Target, a major intrinsic protein from a viral metagenome (possibly one domain of it): MLPYIAEFLGSLLFFGTIAFSGNVVYVIASFAVVQGLIGKISGGHINPAVSLWAWGSGKIPTATLGMYVAAQVGAALTVVMLQSVA

Starting design, a 93-residue minibinder: SLEAILKILLKAKKRAKRFIRAEKIVVKALKKEVKEIKAEAEDDDELKEQAEKLIKLADLVENFLDALEEAIEEKIEELEEELEEAIEEEENS

Predicted starting complex, target first:
Amino acid sequence: MLPYIAEFLGSLLFFGTIAFSGNVVYVIASFAVVQGLIGKISGGHINPAVSLWAWGSGKIPTATLGMYVAAQVGAALTVVMLQSVA
Amino acid sequence: SLEAILKILLKAKKRAKRFIRAEKIVVKALKKEVKEIKAEAEDDDELKEQAEKLIKLADLVENFLDALEEAIEEKIEELEEELEEAIEEEENS
Repeated sequence: MLPYIAEFLGSLLFFGTIAFSGNVVYVIASFAVVQGLIGKISGGHINPAVSLWAWGSGKIPTATLGMYVAAQVGAALTVVMLQSVA
Repeated sequence: SLEAILKILLKAKKRAKRFIRAEKIVVKALKKEVKEIKAEAEDDDELKEQAEKLIKLADLVENFLDALEEAIEEKIEELEEELEEAIEEEENS
């Protein structure tokens, strides 16, 4: 449960910072903060391509891939909705 | 008309504020769940540490959403002022 929450919250913060900060330094900092907080919980993927690579490399099972991608995509859609209304 | 356009924009921004508040409720619910996992962890120090880090992350996400809500509220105030000015101009013309 915790890894899936981590991927959602971490993705939400990272994608939100990308969408709203306008500052690459804040984007880089947000990525570093997310990795420091969740790296040992979920692996800090926060990206469907990273999770796909990990799955294809035998590092995670298919169920984990599905749950990680769902969390990451859910976060991305949340940010899209925030941008469309802001 | 300017008045009509401003009313549409104002309504859209108020919907945005409600959506952000709803997202904060979701984040608070996730944080509560993580706190319950922490409370039930017994002697599992690793699980407790993971829960603590997730609570910090949830707090950062809430701070981000708070900043967005503040920005939208400022825009709502600007639009309300512009709408009042537009109404006054139409009444005076």

The site was a largely hydrophobic surface across the target's helices. Binder helix 1 ran from target V85, L82 and M81 toward L9, I5 and L2, while helix 2 returned past target I41, L37, L13 and F20. All structures and binding outcomes here were predicted by modelling, and none was measured.

## Trial 1: F19R

Binder F19, in helix 1, lay against target M81 and L82. F19R was predicted to stabilize the complex and entered the baseline. Arginine kept only the M81 contact, so the contacts did not explain the gain.

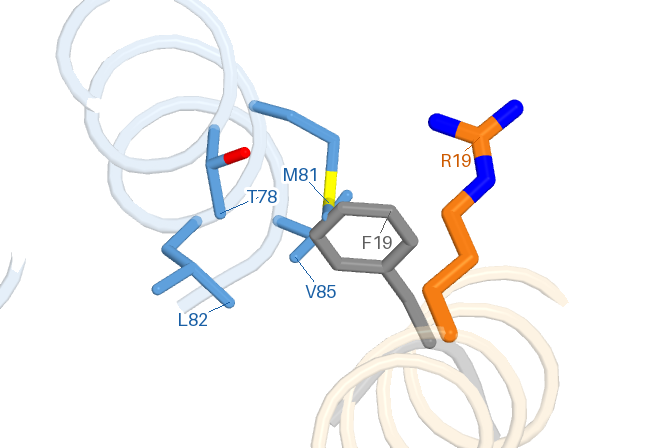
F19R beside target T78, M81, L82 and V85, with the old side chain gray, the new one orange and target residues blue. Here and below, any dashes link polar atoms that lie close in one sampled model; the text goes by what most predictions agree on, which may be fewer bonds.

## Trial 2: K53N

Binder K53, in helix 2, rested on target L37. Following K53N, predicted binding was about as strong as before, and the baseline stood. Asparagine kept that contact and hydrogen-bonded to the L37 backbone, perhaps only replacing a bond to water.

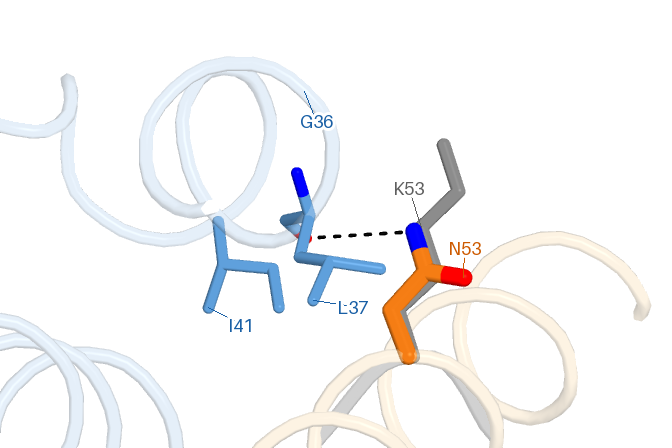
K53N near target G36, L37 and I41.

## Trial 3: A12N, E23V, V61D

In binder helix 1, A12 had no lasting contact and E23 touched target T78; in helix 2, V61 met target L9 and L12. The variant's modelled grip tightened, and all three mutations were kept.

N12 grazed target V85, V23 added target L82, and D61 added packing and a backbone hydrogen bond with target L13. Binder R19 also gained hydrogen bonds to target S84 and the M81 backbone. Valine plausibly suited its nonpolar neighbours better than glutamate, though no mutation was tested alone.

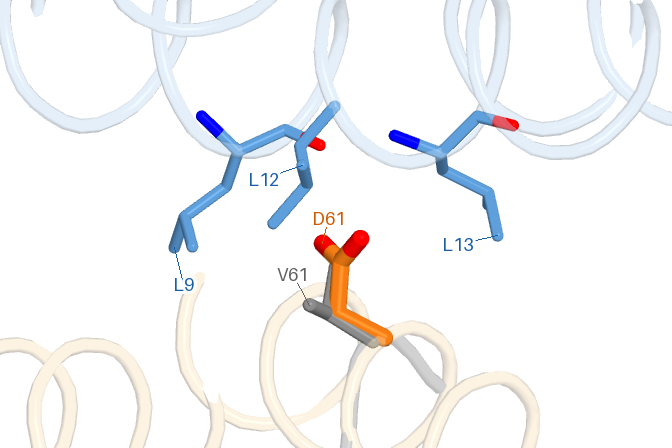
V61D beside target L9, L12 and L13.

## Trial 4: A16L, E42G, L60Q, D61T

Binder A16 touched target V85, loop residue E42 had no steady partner, and L60 and D61 shared target L13, with D61 also reaching L9 and L12. The interface was predicted to bind about as well, leaving the baseline in place.

L16 spread across target L82, V85 and A86, while G42 stayed clear. Q60 only brushed target L13 and V33, and T61 kept just target L12. Gains on helix 1 may have offset losses on helix 2.

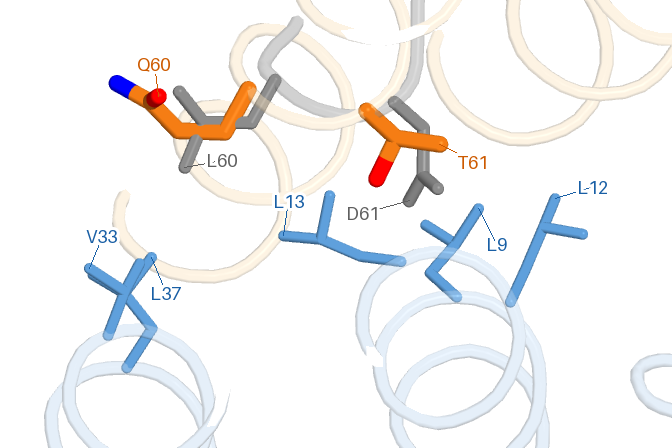
D61T and L60Q with target L9, L12, L13, V33 and L37.

## Trial 5: V23Y, Q50E, D61L, F64I

Binder V23 sat on target T78 and L82, Q50 on I41, and F64 on G16 and F20, while D61 bonded to the target's L13 backbone. The variant was predicted to engage far less tightly than the baseline and was dropped.

Y23 added target M81, E50 kept its contact, and L61 kept the packing without the bond. I64 only skimmed target L13, and binder R19 lost its hydrogen bonds. Losing polar bonds and aromatic coverage together may have caused the decline.

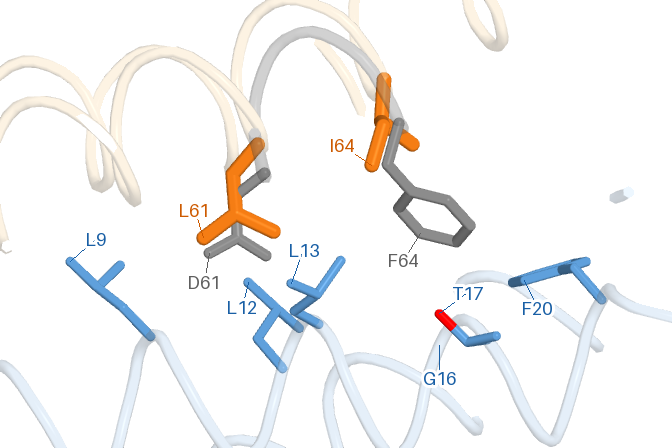
D61L and F64I with target L9, L12, L13, G16, T17 and F20.

## Trial 6: A16L

Binder A16, in helix 1, faced target V85. The computed effect of A16L alone was roughly neutral, and it was not kept. Leucine met target L82 instead, while binder V23 lost that residue, suggesting an exchange of similar hydrophobic contacts.

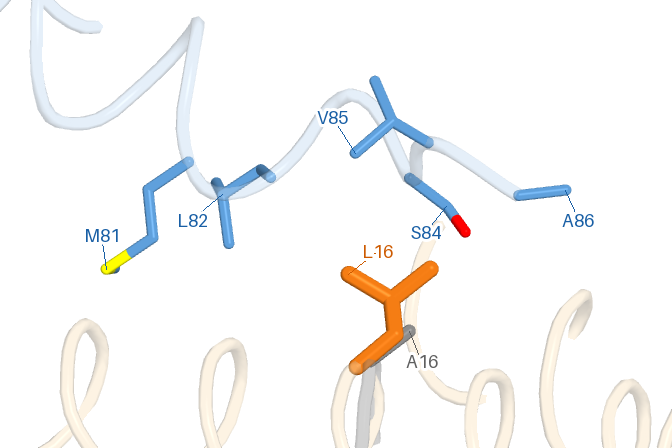
A16L among target M81, L82, S84, V85 and A86.

## Trial 7: K53D, L60F, F64I, L65Y

Along binder helix 2, K53 touched target L37, L60 met L13, F64 covered G16 and F20, and L65 grazed L82. The mutations left the complex's predicted stability about unchanged, and the baseline stayed.

D53 formed a salt bridge with target K40, and F60 added target V33 and L37. Y65 met target L12 and L82, bonding to the L12 backbone. I64 touched target L13 and G16 but missed F20, a loss that may have cancelled the additions.

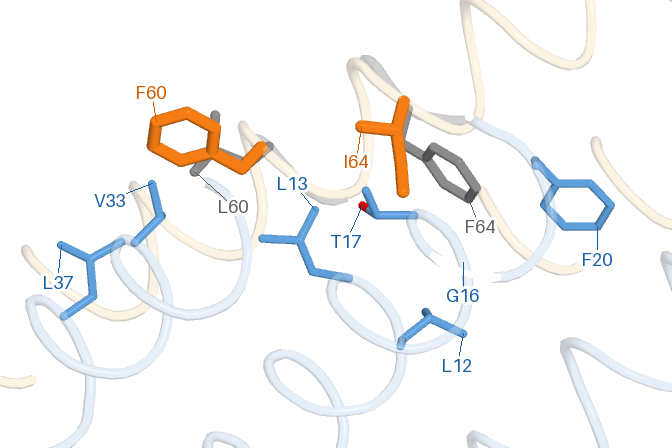
F64I and L60F with target L13, G16, F20, V33 and L37.

## Trial 8: R15I, A16L, K32Q, L65F

Binder R15 and A16 both touched target V85, K32 had no steady contact, and L65 just reached target L82. Following these mutations, the binder was predicted to bind more strongly and became the baseline.

I15 kept target V85, L16 spanned L82, V85 and A86, and Q32 stayed off the interface. F65 bridged target L12 and L82, and binder F64 gained target T17. Broader hydrophobic coverage probably helped. Since A16L alone had been neutral, the gain apparently needed at least one other mutation.

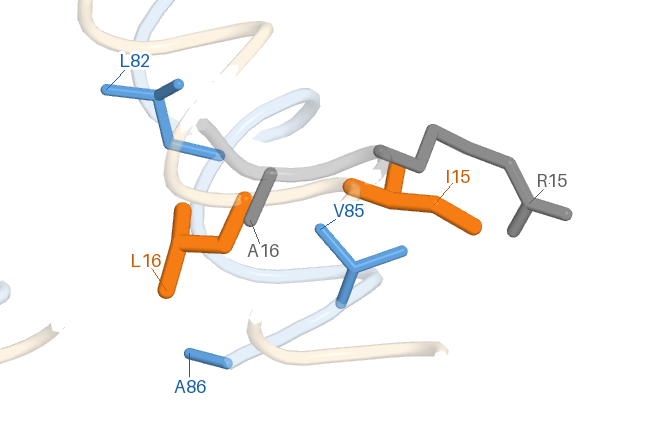
A16L and R15I beside target L82, V85 and A86.

## Trial 9: L16Y, R19G, L57M, A58S

Binder L16 covered target L82, V85 and A86, and R19 bonded to target M81 and S84. In helix 2, L57 lay on target L9, G10 and L37, and A58 brushed L9. The predicted grip loosened sharply, and the variant was discarded.

No reliable bound arrangement emerged, so new contacts could not be read. Glycine removed the arginine side chain and may have weakened helix 1, but any of the mutations could have contributed.

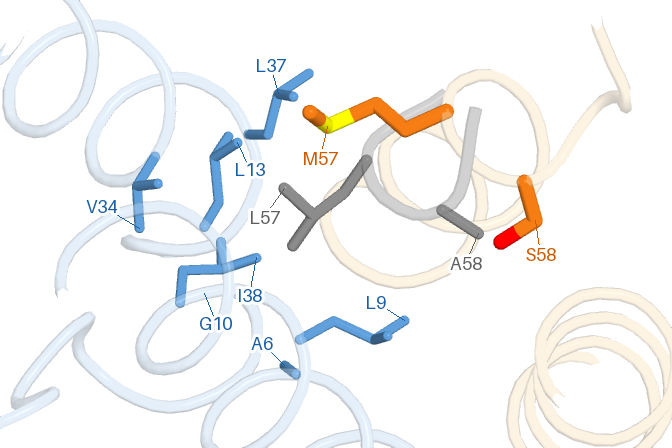
L57M and A58S laid onto the earlier design's pose, near target A6, L9, G10, L13 and L37.

## Trial 10: R19L, V23A, L47I, F65K

Binder R19 bonded to target M81 and S84, V23 touched T78 and L82, L47 met L2, and F65 bridged L12 and L82. This interface was predicted to bind much worse, so the baseline held.

L19 kept only packing against target M81, A23 and I47 lost steady contact, and K65 scarcely reached target L12. The likely cause was thinner packing at several points, compounded by lost hydrogen bonds and a charge beside target leucines.

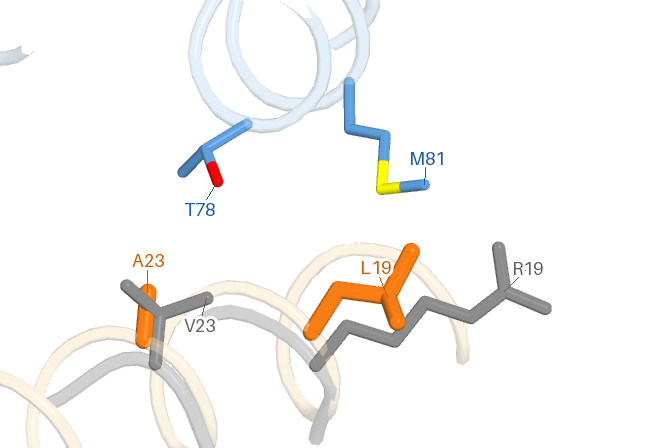
R19L and V23A near target T78 and M81, with the old binder laid onto the new pose.

## Trial 11: L54F

Binder L54, in helix 2, nestled among target L2, I5, A6 and I41. The binder bearing L54F was computed to engage far less tightly than the baseline and was set aside. Phenylalanine touched the same residues, but binder V34 lost target L2 and I5. The ring was probably too bulky, wedging helix 1 away from the target.

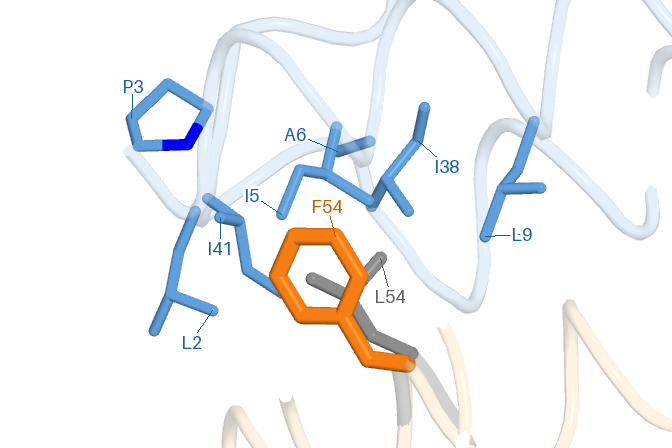
L54F among target L2, I5, A6, L9, I38 and I41.

## Trial 12: L60I

Binder L60 leaned on target L13. The predicted effect of L60I was about neutral, and leucine stayed. Isoleucine held the same contact while others shifted in both directions, suggesting that a similarly sized nonpolar side chain sufficed.

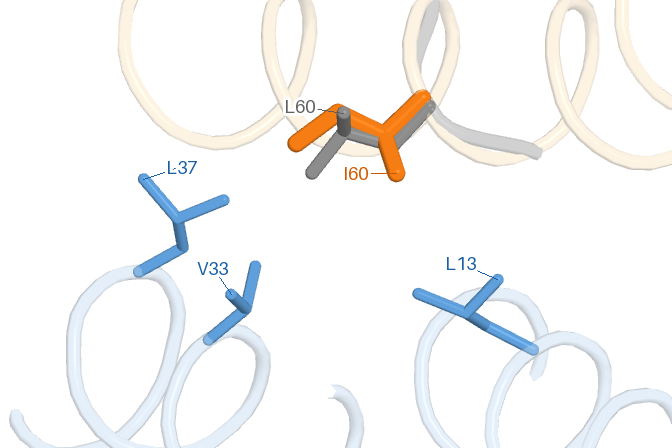
L60I near target L13, V33 and L37.

## Trial 13: L16I

Binder L16 touched target L82, V85 and A86. L16I destabilized the modelled complex and was not adopted. Isoleucine lost target L82, and binder L30 and D61 both lost target L9. Because alanine had earlier matched leucine, the cost may have come from isoleucine's branching near the backbone, which suits helices less well.

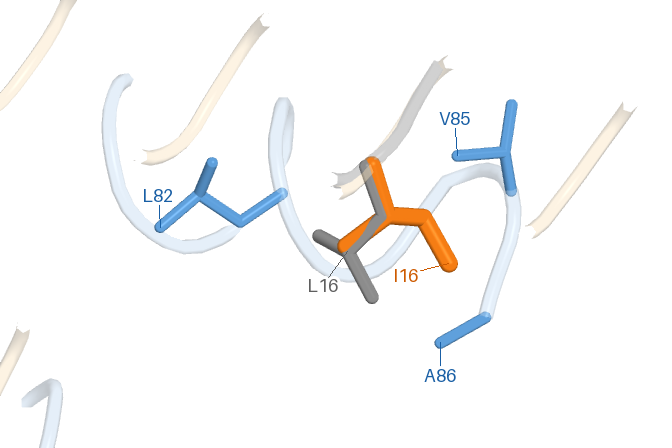
L16I beside target L82, V85 and A86.

## Trial 14: R19Y, L57F, F64Y

Binder R19 bonded to target M81 and S84, L57 covered L9, G10 and L37, and F64 lay across L13, G16, T17 and F20. Following these mutations, predicted binding was far weaker, and the baseline remained.

The variant could not be placed on the target with confidence. Crowding against target G10 and G16, where the backbone is exposed to close packing, was a possible but untested cause.

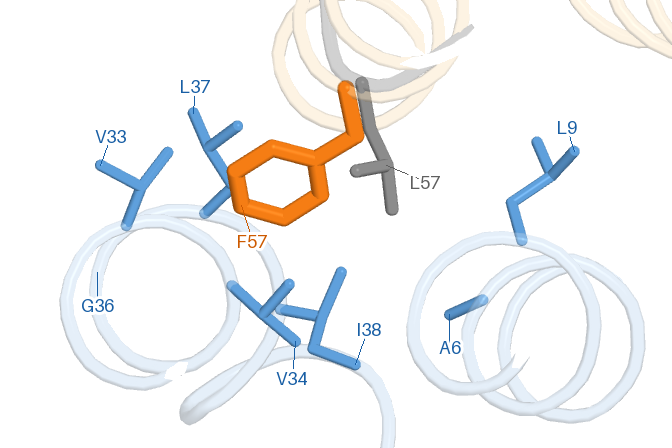
L57F laid onto the earlier design's pose, near target A6, L9, V33, L37 and I38.

## Trial 15: D61Y

Binder D61 touched target L9 and L13 and bonded to the L13 backbone. With D61Y, the computed grip loosened greatly, and aspartate was retained.

Tyrosine added target L12 and a bond to the L9 backbone, yet binder L16 and V23 lost target L82, and N12 lost target V85. The large ring may have won its local contacts by displacing helix 1.

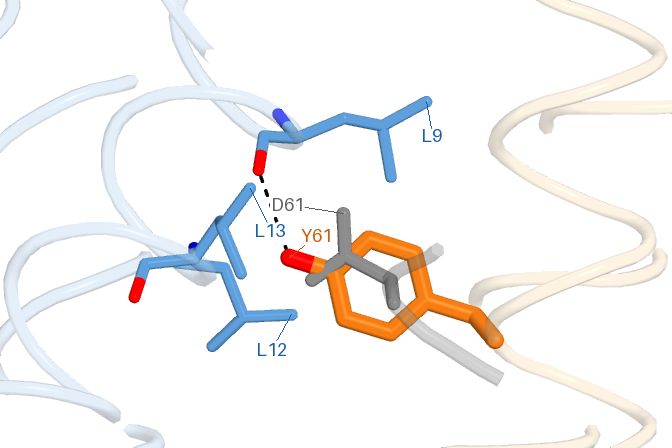
D61Y beside target L9, L12 and L13.

## Trial 16: K53S, A58I, F64S

Binder K53 touched target L37, A58 grazed L9, and F64 covered L13, G16, T17 and F20. The interface was predicted to bind worse, and the mutations were dropped.

S53 bonded to the target's L37 backbone and I58 settled against target L9, but S64 kept only a faint contact with target L13. Losing the ring likely outweighed those additions, although it was not tested separately.

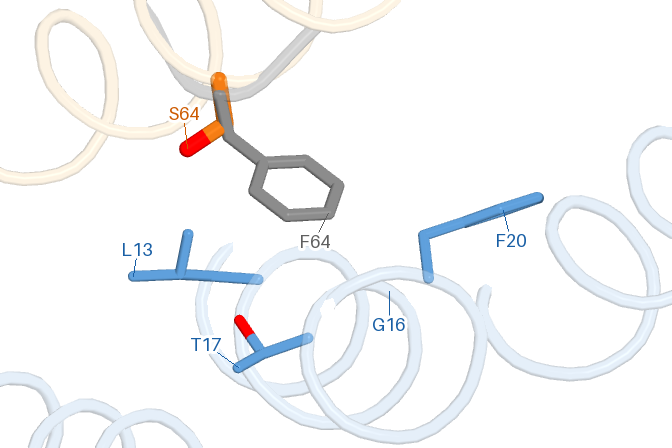
F64S with target L13, G16, T17 and F20.

## The final design and what the target wants

The best design came from trial 8 and carried A12N, R15I, A16L, F19R, E23V, K32Q, V61D and L65F. It was predicted to bind far better than the start, with a confidently modelled interface.

Final sequence: SLEAILKILLKNKKILKRRIRAVKIVVKALKQEVKEIKAEAEDDDELKEQAEKLIKLADLDENFFDALEEAIEEKIEELEEELEEAIEEEENS

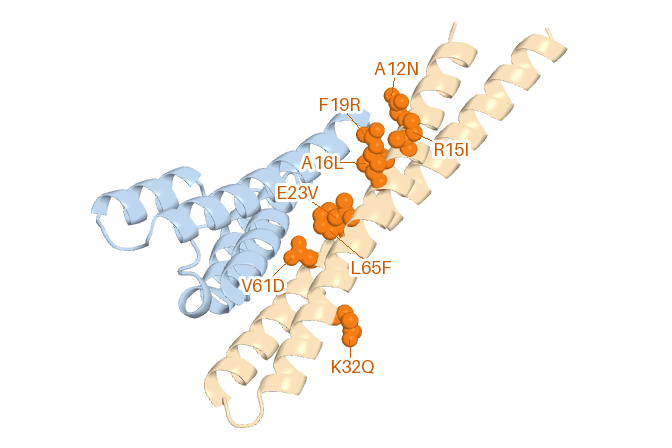
The final complex, with the target pale blue, the binder pale orange and side chains that differ from the start as orange spheres.

The predictions favored closely fitted hydrophobic coverage from both binder helices. On helix 1, this meant I15, L16 and V23 around target T78, L82 and V85, with R19 bonding to target M81 and S84. Binder V27, L30, V34 and I37 covered the target's first helix but were never varied.

On helix 2, they favored leucine at 54, a compact residue such as aspartate at 61 and, on evidence from combined mutations, leucine at 57 and phenylalanine at 64 and 65. Binder positions 53 and 60 tolerated modest changes. The predictions argued against aromatic bulk at 54 or 61, isoleucine at 16, and combinations that stripped away R19's bonds or the packing at 23, 64 and 65. Extra local contacts brought no predicted benefit when helix 1 lost its hold in exchange.